Target, a DUF934 domain-containing protein from Granulosicoccus: MPLLRNGQLVSKNPWVRLEDDADYPLQSTDASAAQAPVLASLTRFLALQAVGSHTVSGVYLAPEDDVQLLAGHLHRIQLIVIDFPKFTDGRGYSQARMLRDHFHFSGELRASGDIRPDQLLFMARAGIDAFEFTEAPDELLVKQILSRFRVNYQPSYALPVAG
Starting binder, an 80-residue minibinder: SRLAELLVDLVDRLPEKYKGGLGWLRDMIEVMAEIVDADRLYEFVREVLVGYAENGYPGYPDPPSLEEIERLMEEVERRR

Computed backbone of the complex, before any changes:
């Protein structure tokens, strides 16, 4: 599955999705090496946080999910995947903007599902900085789209010229 | 473009109770107007508004009806 991250195609996606009906004890109680980072639905993530489990650091958001429920947990999250079940469903843009502008989430925001090249610029402006495609997009086309609109994946304005 | 202005005006005239879930659409219209033709833009906006009527958003419990969406889109069609 091709992943575009920070304007470049990357071949590695180490994240594994925990299915909602999967048995969970993923306690890192011992040296099982090679444990991939795991993402889960919002409901499953919150249930795990409630019992003190820290082994899941990724969250998969359905369009109906309320991102305000993540407010106290964002420092433990490395990846949030925002689902776009249809390219016309814009609820994910509101989720992305709230996470970035209101809650200041600094981890990876990844768009997944029915995403189209003509939406990439707007997704990036909403704060989405990674894109899962079903087929590899034309890399030159993607670069052309992103460069036309002064896309800033992270405002470099915050980068100190001198601290 | 003329169509983009009409569509932005449509979104801006929506009752305030609907706008919490559609703020992104106003900005998307401006971006897409530079990328796609008028028919594509019109259909995109129509499909978005229909989707909002069908699904709503958490925190915004009163989406518009499909009848209201159809009326608004017909007005844009007449004026485009």
């Amino acid at each position: 599955m091709p992943l575009l991250r920070n304007g470049q195609l990357v071949s590695k996606n180490p994240w594994v999705r925990l299915e909602d009906d999967a048995d969970y004890p993923l306690q890192s109680t011992d040296a099982s090496a090679a444990q991939a980072p795991v993402l889960a639905s919002l409901t499953r993530f919150l249930a795990l946080q409630a019992v003190g489990s820290h082994t899941v650091s990724g969250v998969y958001l359905a369009p109906e999910d309320d991102v305000q429920l993540l407010a106290g947990h964002l420092h433990r999250i490395q990846l949030i995947v925002i689902d776009f079940p249809k390219f016309t469903d814009g609820r994910g843009y509101s989720q992305a903007r709230m996470l970035r502008d209101h809650f200041h989430f600094s981890g990876e925001l990844r768009a997944s599902g029915d995403i189209r090249p003509d939406q990439l610029l707007f997704m990036a402006r909403a704060g989405i900085d990674a894109f899962e495609f079903t087929e590899a997009p034309d890399e030159l086309l993607v670069k052309q789209i992103l460069s036309r609109f002064r896309v800033n994946y992270q405002p470099s304005y915050a980068l100190p010229v001198a601290g | 473009s003329r169509l983009a202005e009409l569509l932005v005006d449509l979104v801006d005239r929506l009752p305030e109770k609907y706008k919490g879930g559609l703020g992104w659409l106003r900005d998307m219209i401006e971006v897409m107007a530079e990328i796609v033709d008028a028919d594509r833009l019109y259909e995109f906006v129509r499909e978005v508004l229909v989707g909002y009527a069908e699904n709503g958003y958490p925190g915004y419990p009163d989406p518009p009806s499909l009848e209201e969406i159809e009326r608004l889109m017909e007005e844009v069609e007449r004026r485009r």

The site on the target is a mix of helix and loop. The helices supply G90, R91, Y93, D118, Q119, L121, F122, R125, L141, Q144, I145, R148 and N152; the loops supply K86, F87, T88, D89 and R116. Greasy residues such as F87, L121 and F122 sit among many positive charges and a few negative ones. Every structure and every outcome described here is a model's prediction, not a laboratory measurement.

The starting design has no reliable predicted placement on the target, so its contacts can't be read. Take W24L in helix 2 together with G56Q and Y57W in the loop after helix 3. In which direction does this trio shift predicted affinity? Downward; affinity likely drops. The variant still has no trustworthy placement, so the contacts offer no reason, and the starting design stays the working design.

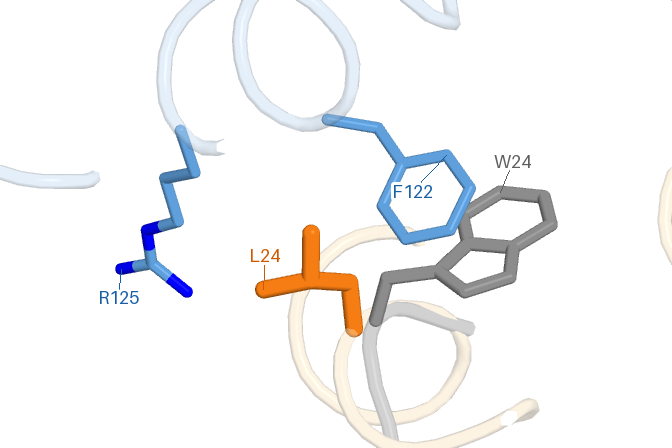
W24L, with the old side chain in gray, the new one orange, and the target's F122 and R125 in blue. Only one of the repeated predictions is pictured each time, with dashes for its possible hydrogen bonds; the discussion ignores those that don't recur across predictions.

Now a single mutation in helix 3, E47D, which keeps the negative charge but shortens the side chain. Again the old residue's contacts can't be read. What is the binding consequence? Unaltered binding, by prediction. The placement remains unclear; the likeness of the two acids may be why little changes. The working design stays as it is.

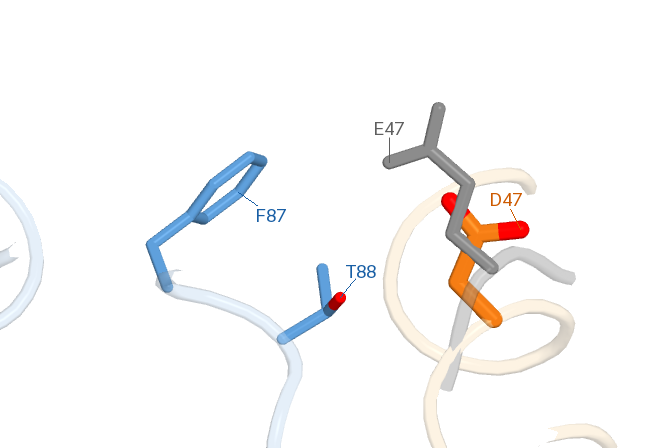
E47D, shown near F87 and T88 of the target.

G51, also in helix 3, has no side chain beyond a hydrogen, and its surroundings are still unreadable. Would ordering G51D give a better binder than the working design? Yes, a much better binder, as predicted. A readable placement now appears: D51 forms a salt bridge with the target's K86, and it hydrogen-bonds to T88 and rests against it. An acid facing a lysine is a plausible source of the gain. G51D is carried forward.

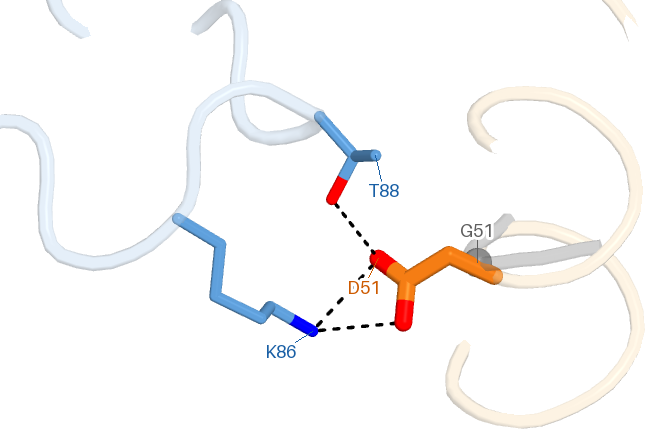
G51D, with the target's K86 and T88.

In helix 2, I35 lies against the target's D118. Does the binder bind better or worse after I35V, which trims the side chain slightly? Better, the model predicts. V35 now lies against R148 instead, and the neighboring E34 gains a salt bridge with R125, while V31 loses its contact with R125. The new charge pair may help, though one mutation has moved several contacts at once. I35V joins the working design.

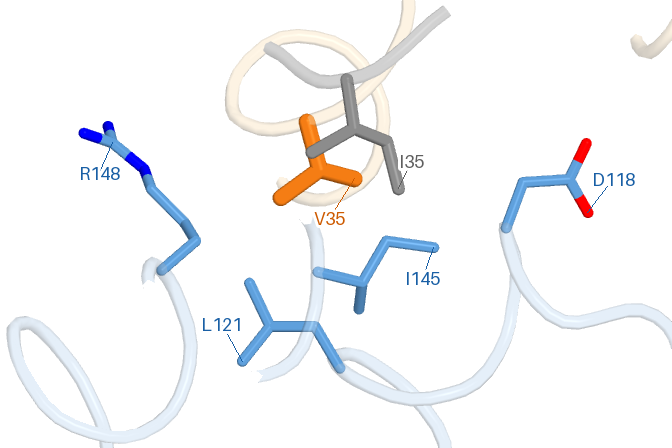
I35V, with D118, L121, I145 and R148 of the target.

V48 in helix 3 sits against the target's T88. Does V48L, a larger greasy side chain, make the binder bind better? No, predicted binding stays about the same. L48 reaches F87 as well as T88, and nearby E34, R40 and F44 pick up contacts with L121, L141 and D118. The added contacts don't explain the flat result. The working design keeps V48.

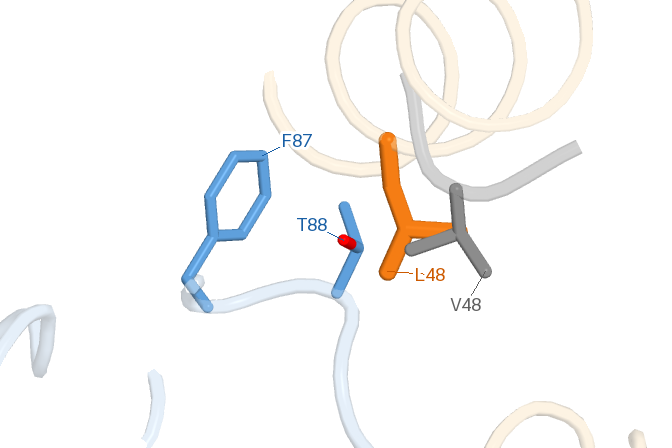
V48L, next to the target's F87 and T88.

Three mutations come together here: W24M in helix 2, and R40E and N55L in helix 3. W24 lies against T88, G90 and Y93 of the target; R40 has a salt bridge with D118, despite R116 being close by with the same charge; N55 only grazes K86. Which way does predicted affinity go? Downward, and by a lot. The variant loses its reliable placement altogether. An acid at 40 would face D118 with like charge, a likely problem, but the three can't be separated. The working design is unchanged.

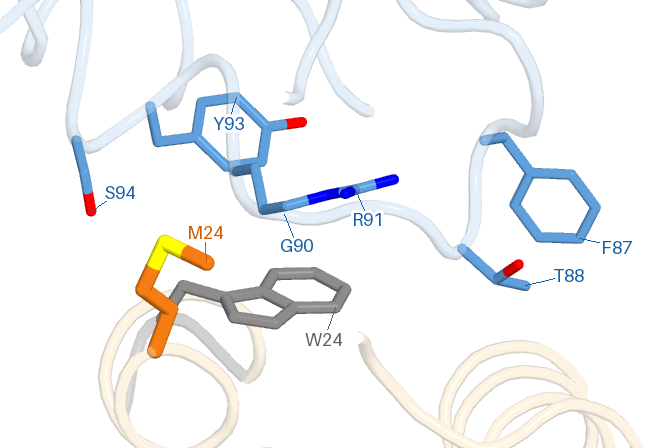
W24M, with the target's F87, T88, G90, R91, Y93 and S94.

Next, D27H and E34F in helix 2, with P58F in the loop. D27 touches the target's F122, E34 has a salt bridge with R125 and a backbone hydrogen bond to R148, and P58 rests on R91. What is the consequence for binding? Reduced binding, by prediction. H27 adds contacts with V161 and A162, including a hydrogen bond to the backbone of A162. F34 keeps only the backbone bond, and F58 touches D89 as well as R91. Contacts are gained and lost, and they don't settle which mutation hurts. None is kept.

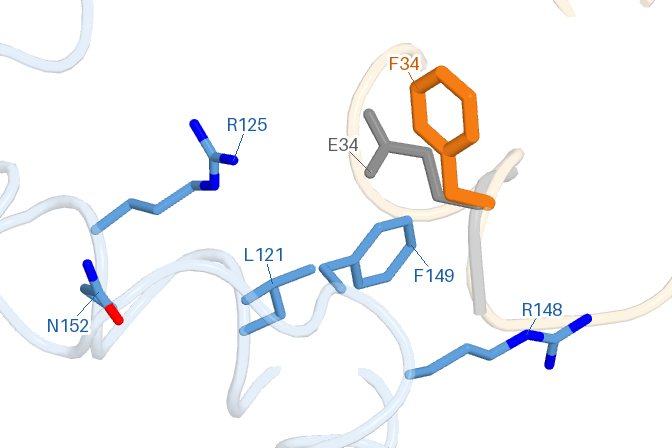
E34F, with L121, R125, R148, F149 and N152 of the target.

R40Q changes one residue of helix 3, the arginine paired with the target's D118. Would ordering it give a better binder? No, a far worse one, according to the model. Q40 has only a marginal contact with R148, and the whole binder shifts: V31 and M32 find R125 and F122, while D27 loses F122, M28 loses Q119 and V31 loses L121. Glutamine carries no charge, so it can't replace the salt bridge, which is the likely reason. R40 stays.

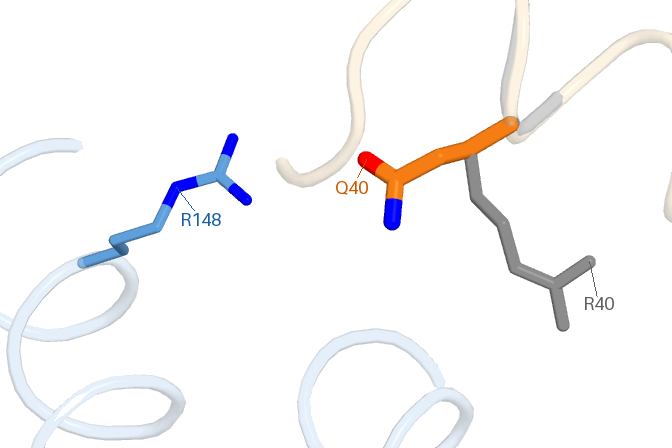
R40Q, with the target's R148.

D51 in helix 3 holds its salt bridge with K86 and its hydrogen bond to T88. Would the binder bind better or worse after D51L? Much worse, in the prediction. L51 lies against F87 and T88, F44 gains D118 and V48 gains F87, but V36 loses D118. The extra greasy contact apparently doesn't make up for the charge that leucine lacks opposite K86. The working design keeps D51.

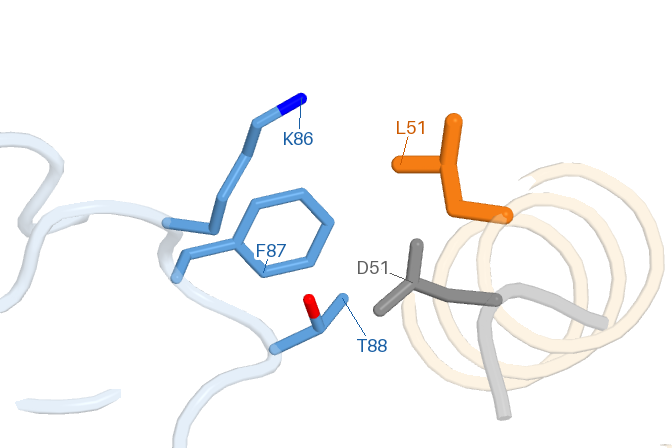
D51L, with K86, F87 and T88 of the target.

Here are V8K in helix 1, M28L in helix 2 and F44R in helix 3. V8 has no steady contact with the target, M28 lies against Y93, Q119 and F122, and F44 against F87 and Q119. Does the trio improve binding? No, it is predicted to bind far worse. L28 keeps Q119 and F122, and W24 gains F122. R44 touches F87 and makes a salt bridge with D118, but it also crowds R116. That clash of like charges may contribute, though the mutations are not tested apart. All three are dropped.

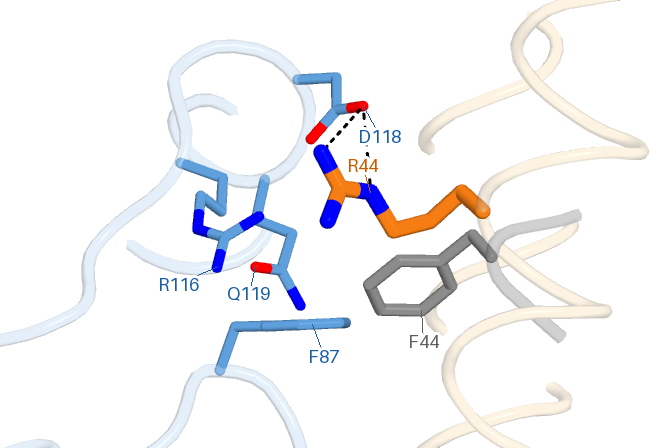
F44R, with the target's F87, R116, D118 and Q119.

In the loop, the side chain of Y57 hydrogen-bonds to the backbone of the target's G90. In which direction does Y57H shift affinity? Neither; affinity is predicted to be about unchanged. H57 makes no steady contact with the target, while E34 gains one with L121. The lost hydrogen bond probably contributes little. Y57 remains in the working design.

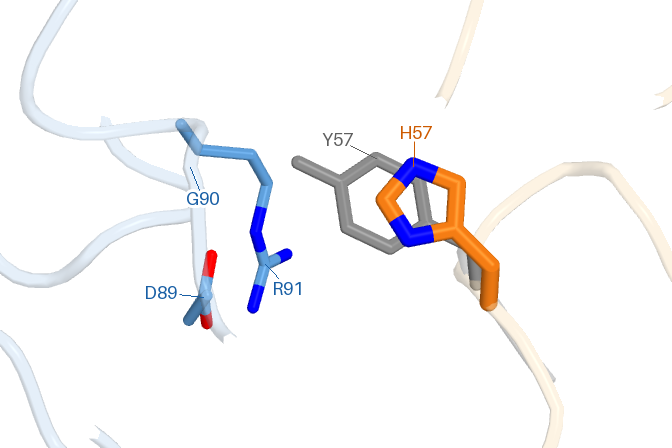
Y57H, with D89, G90 and R91 of the target.

E34 in helix 2 pairs with the target's R125, and its backbone hydrogen-bonds to R148. What does E34G, which removes the side chain, do to binding? It leaves binding unaltered, as modelled. The salt bridge goes, but G34 keeps the backbone bond to R148. That suggests the charge pair adds little here. E34 is kept.

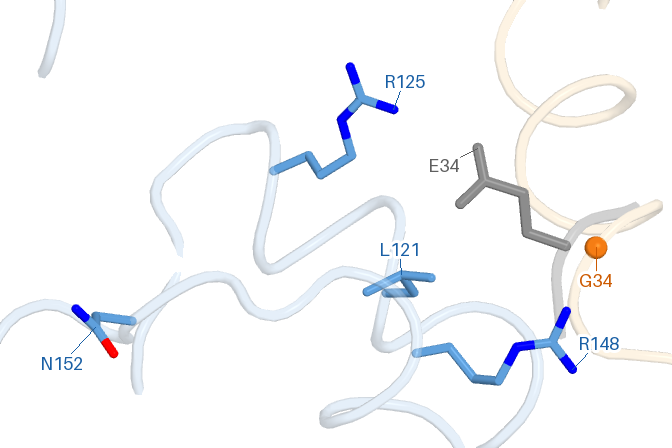
E34G, with the target's L121, R125, R148 and N152.

N55, at the end of helix 3, makes only a faint contact with the target's K86. Would ordering N55E, which puts an acid near that lysine, give a better binder? No, a worse binder is expected. E55 touches K86 just as faintly and forms no salt bridge. Nothing in the contacts accounts for the drop. N55 stays.

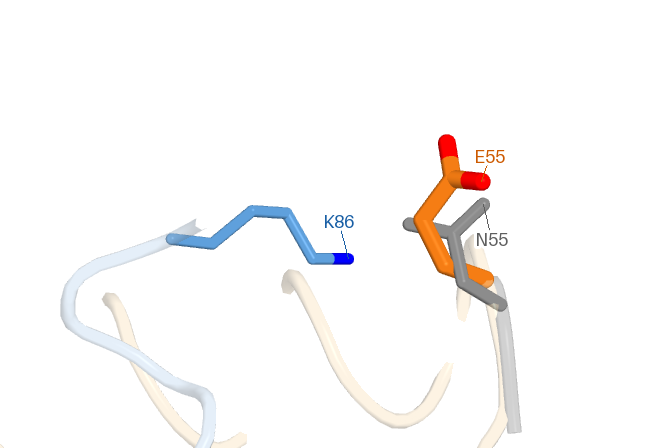
N55E, with K86 of the target.

Consider M28Q in helix 2, Y57W in the loop and L72M in helix 4. M28 touches Y93, Q119 and F122 of the target, Y57 hydrogen-bonds to the backbone of G90, and L72 has no steady contact. Does the binder bind better or worse? Worse, by prediction. Q28 hydrogen-bonds to Y93 and Q119 and still lies against Q119 and F122; W57 merely brushes T88; M72 touches nothing steadily. A polar side chain against F122 may be less favorable, but the mutations arrive together. The working design is unchanged.

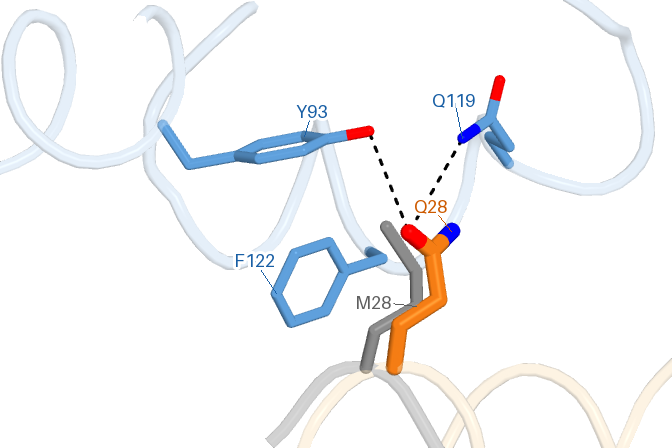
M28Q, with the target's Y93, Q119 and F122.

E47 in helix 3 rests against the target's F87. Does E47M, which swaps an acid for a greasy side chain, improve binding? No, it is predicted to bind worse. M47 still rests on F87, but the binder shifts: V31, M32 and V35 gain R125, F122 and L121, while D27 loses F122, M28 loses Q119 and M32 loses D118. Losing a negative charge on a site rich in positive ones may be the cost. E47 stays.

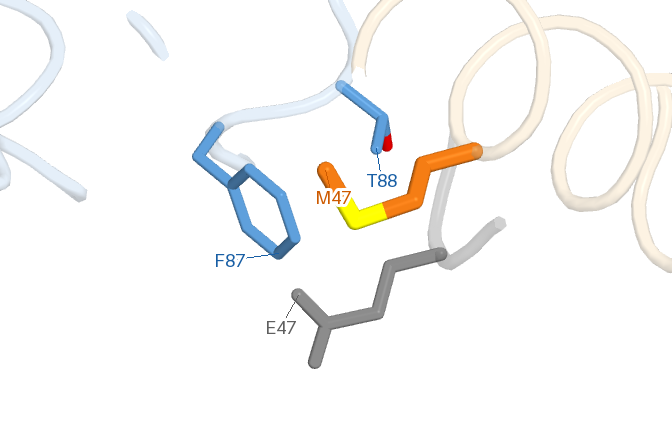
E47M, with F87 and T88 of the target.

This variant combines V31D in helix 2, D51Y in helix 3 and P58K in the loop. V31 sits against L121 and F122 of the target, D51 makes its salt bridge with K86 and hydrogen bond to T88, and P58 rests on R91. Which way does affinity move? Sharply downward, the model predicts. D31 gains a salt bridge with R125 and still touches F122, Y51 lies against K86 and T88, K58 scarcely reaches R91, and F44 loses Q119. Tyrosine lacks the charge that pairs with K86, a likely part of the loss, but the shares are unknown. All three are dropped.

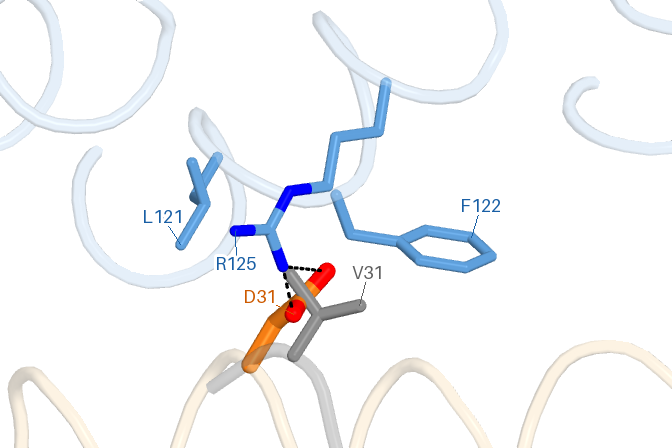
V31D, with the target's L121, F122 and R125.

Now G21D and M28L in helix 2 come with V48L in helix 3. G21 has no steady contact with the target, M28 touches Y93, Q119 and F122, and V48 touches T88. What is the consequence for binding? Enhanced binding, by prediction. D21 still touches nothing steadily, L28 narrows its contact to F122, L48 covers F87 and T88, and F44 gains D118. The better greasy cover of F87 may help, yet V48L alone is about neutral, so the gain can't be assigned to one mutation. All three enter the working design.

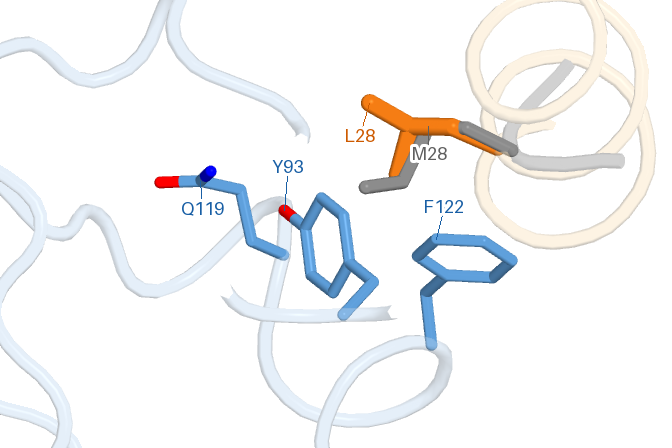
M28L, with Y93, Q119 and F122 of the target.

V8K in helix 1, G20M in helix 2 and P63Q in the loop all replace residues with no steady contact with the target. Would ordering them together give a better binder? No, a worse binder, as predicted. The new residues make no steady contacts either, so the interface doesn't explain the drop. The working design stands.

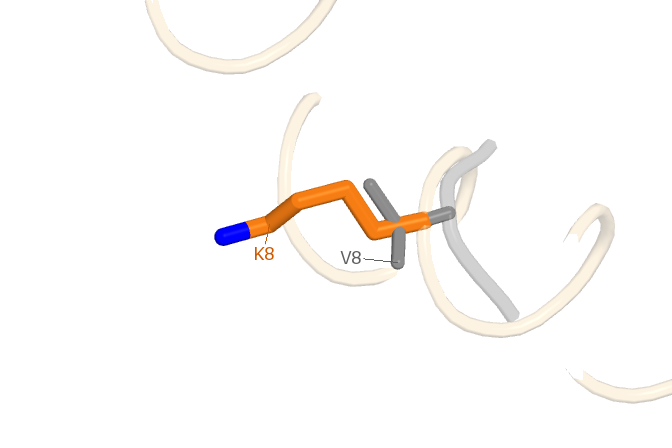
V8K, where no target residue is close enough to be drawn.

The overall best is therefore the design carrying G51D, I35V, G21D, M28L and V48L, predicted to bind far better than the start.
Final binder: SRLAELLVDLVDRLPEKYKGDLGWLRDLIEVMAEVVDADRLYEFVRELLVDYAENGYPGYPDPPSLEEIERLMEEVERRR

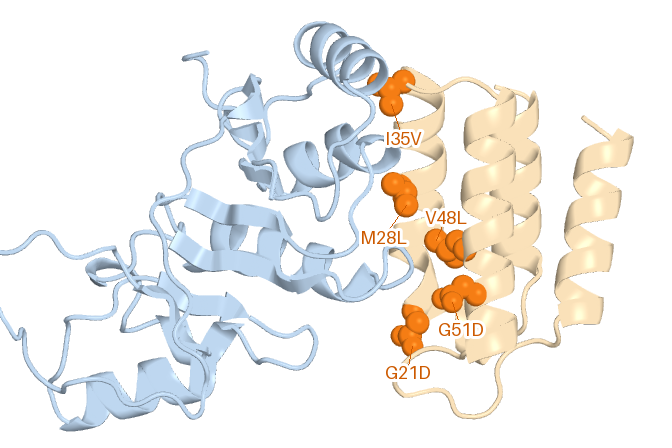
The whole complex, target pale blue and binder pale orange, with the side chains that differ from the start as orange spheres.

What does this target want from a binder? The predictions favor charges in the right places first. Position 51 wants an acid opposite K86 and T88: glycine is far worse than aspartate, and leucine alone is too, while tyrosine fails in company. Position 40 wants a positive charge for D118, since glutamine alone costs a great deal. Position 47 favors an acid over methionine, and in the final design E47 pairs with R116.

Around these sit greasy side chains: W24 on T88, G90 and Y93; L28 and V31 on F122; V35 on L121, I145 and R148; F44 and L48 on F87. Valine beats isoleucine at 35. Support for W24, V31 and F44 is weaker, because their replacements are only tried alongside other mutations. Leucine at 28 appears in both a losing and a winning set, so its own effect is open.

Positions 34 and 57 look tolerant: losing a salt bridge at one or a hydrogen bond at the other changes little. What to avoid is removing the charge at 40 or 51, even for more greasy contact, and assuming that residues far from the target are free to change.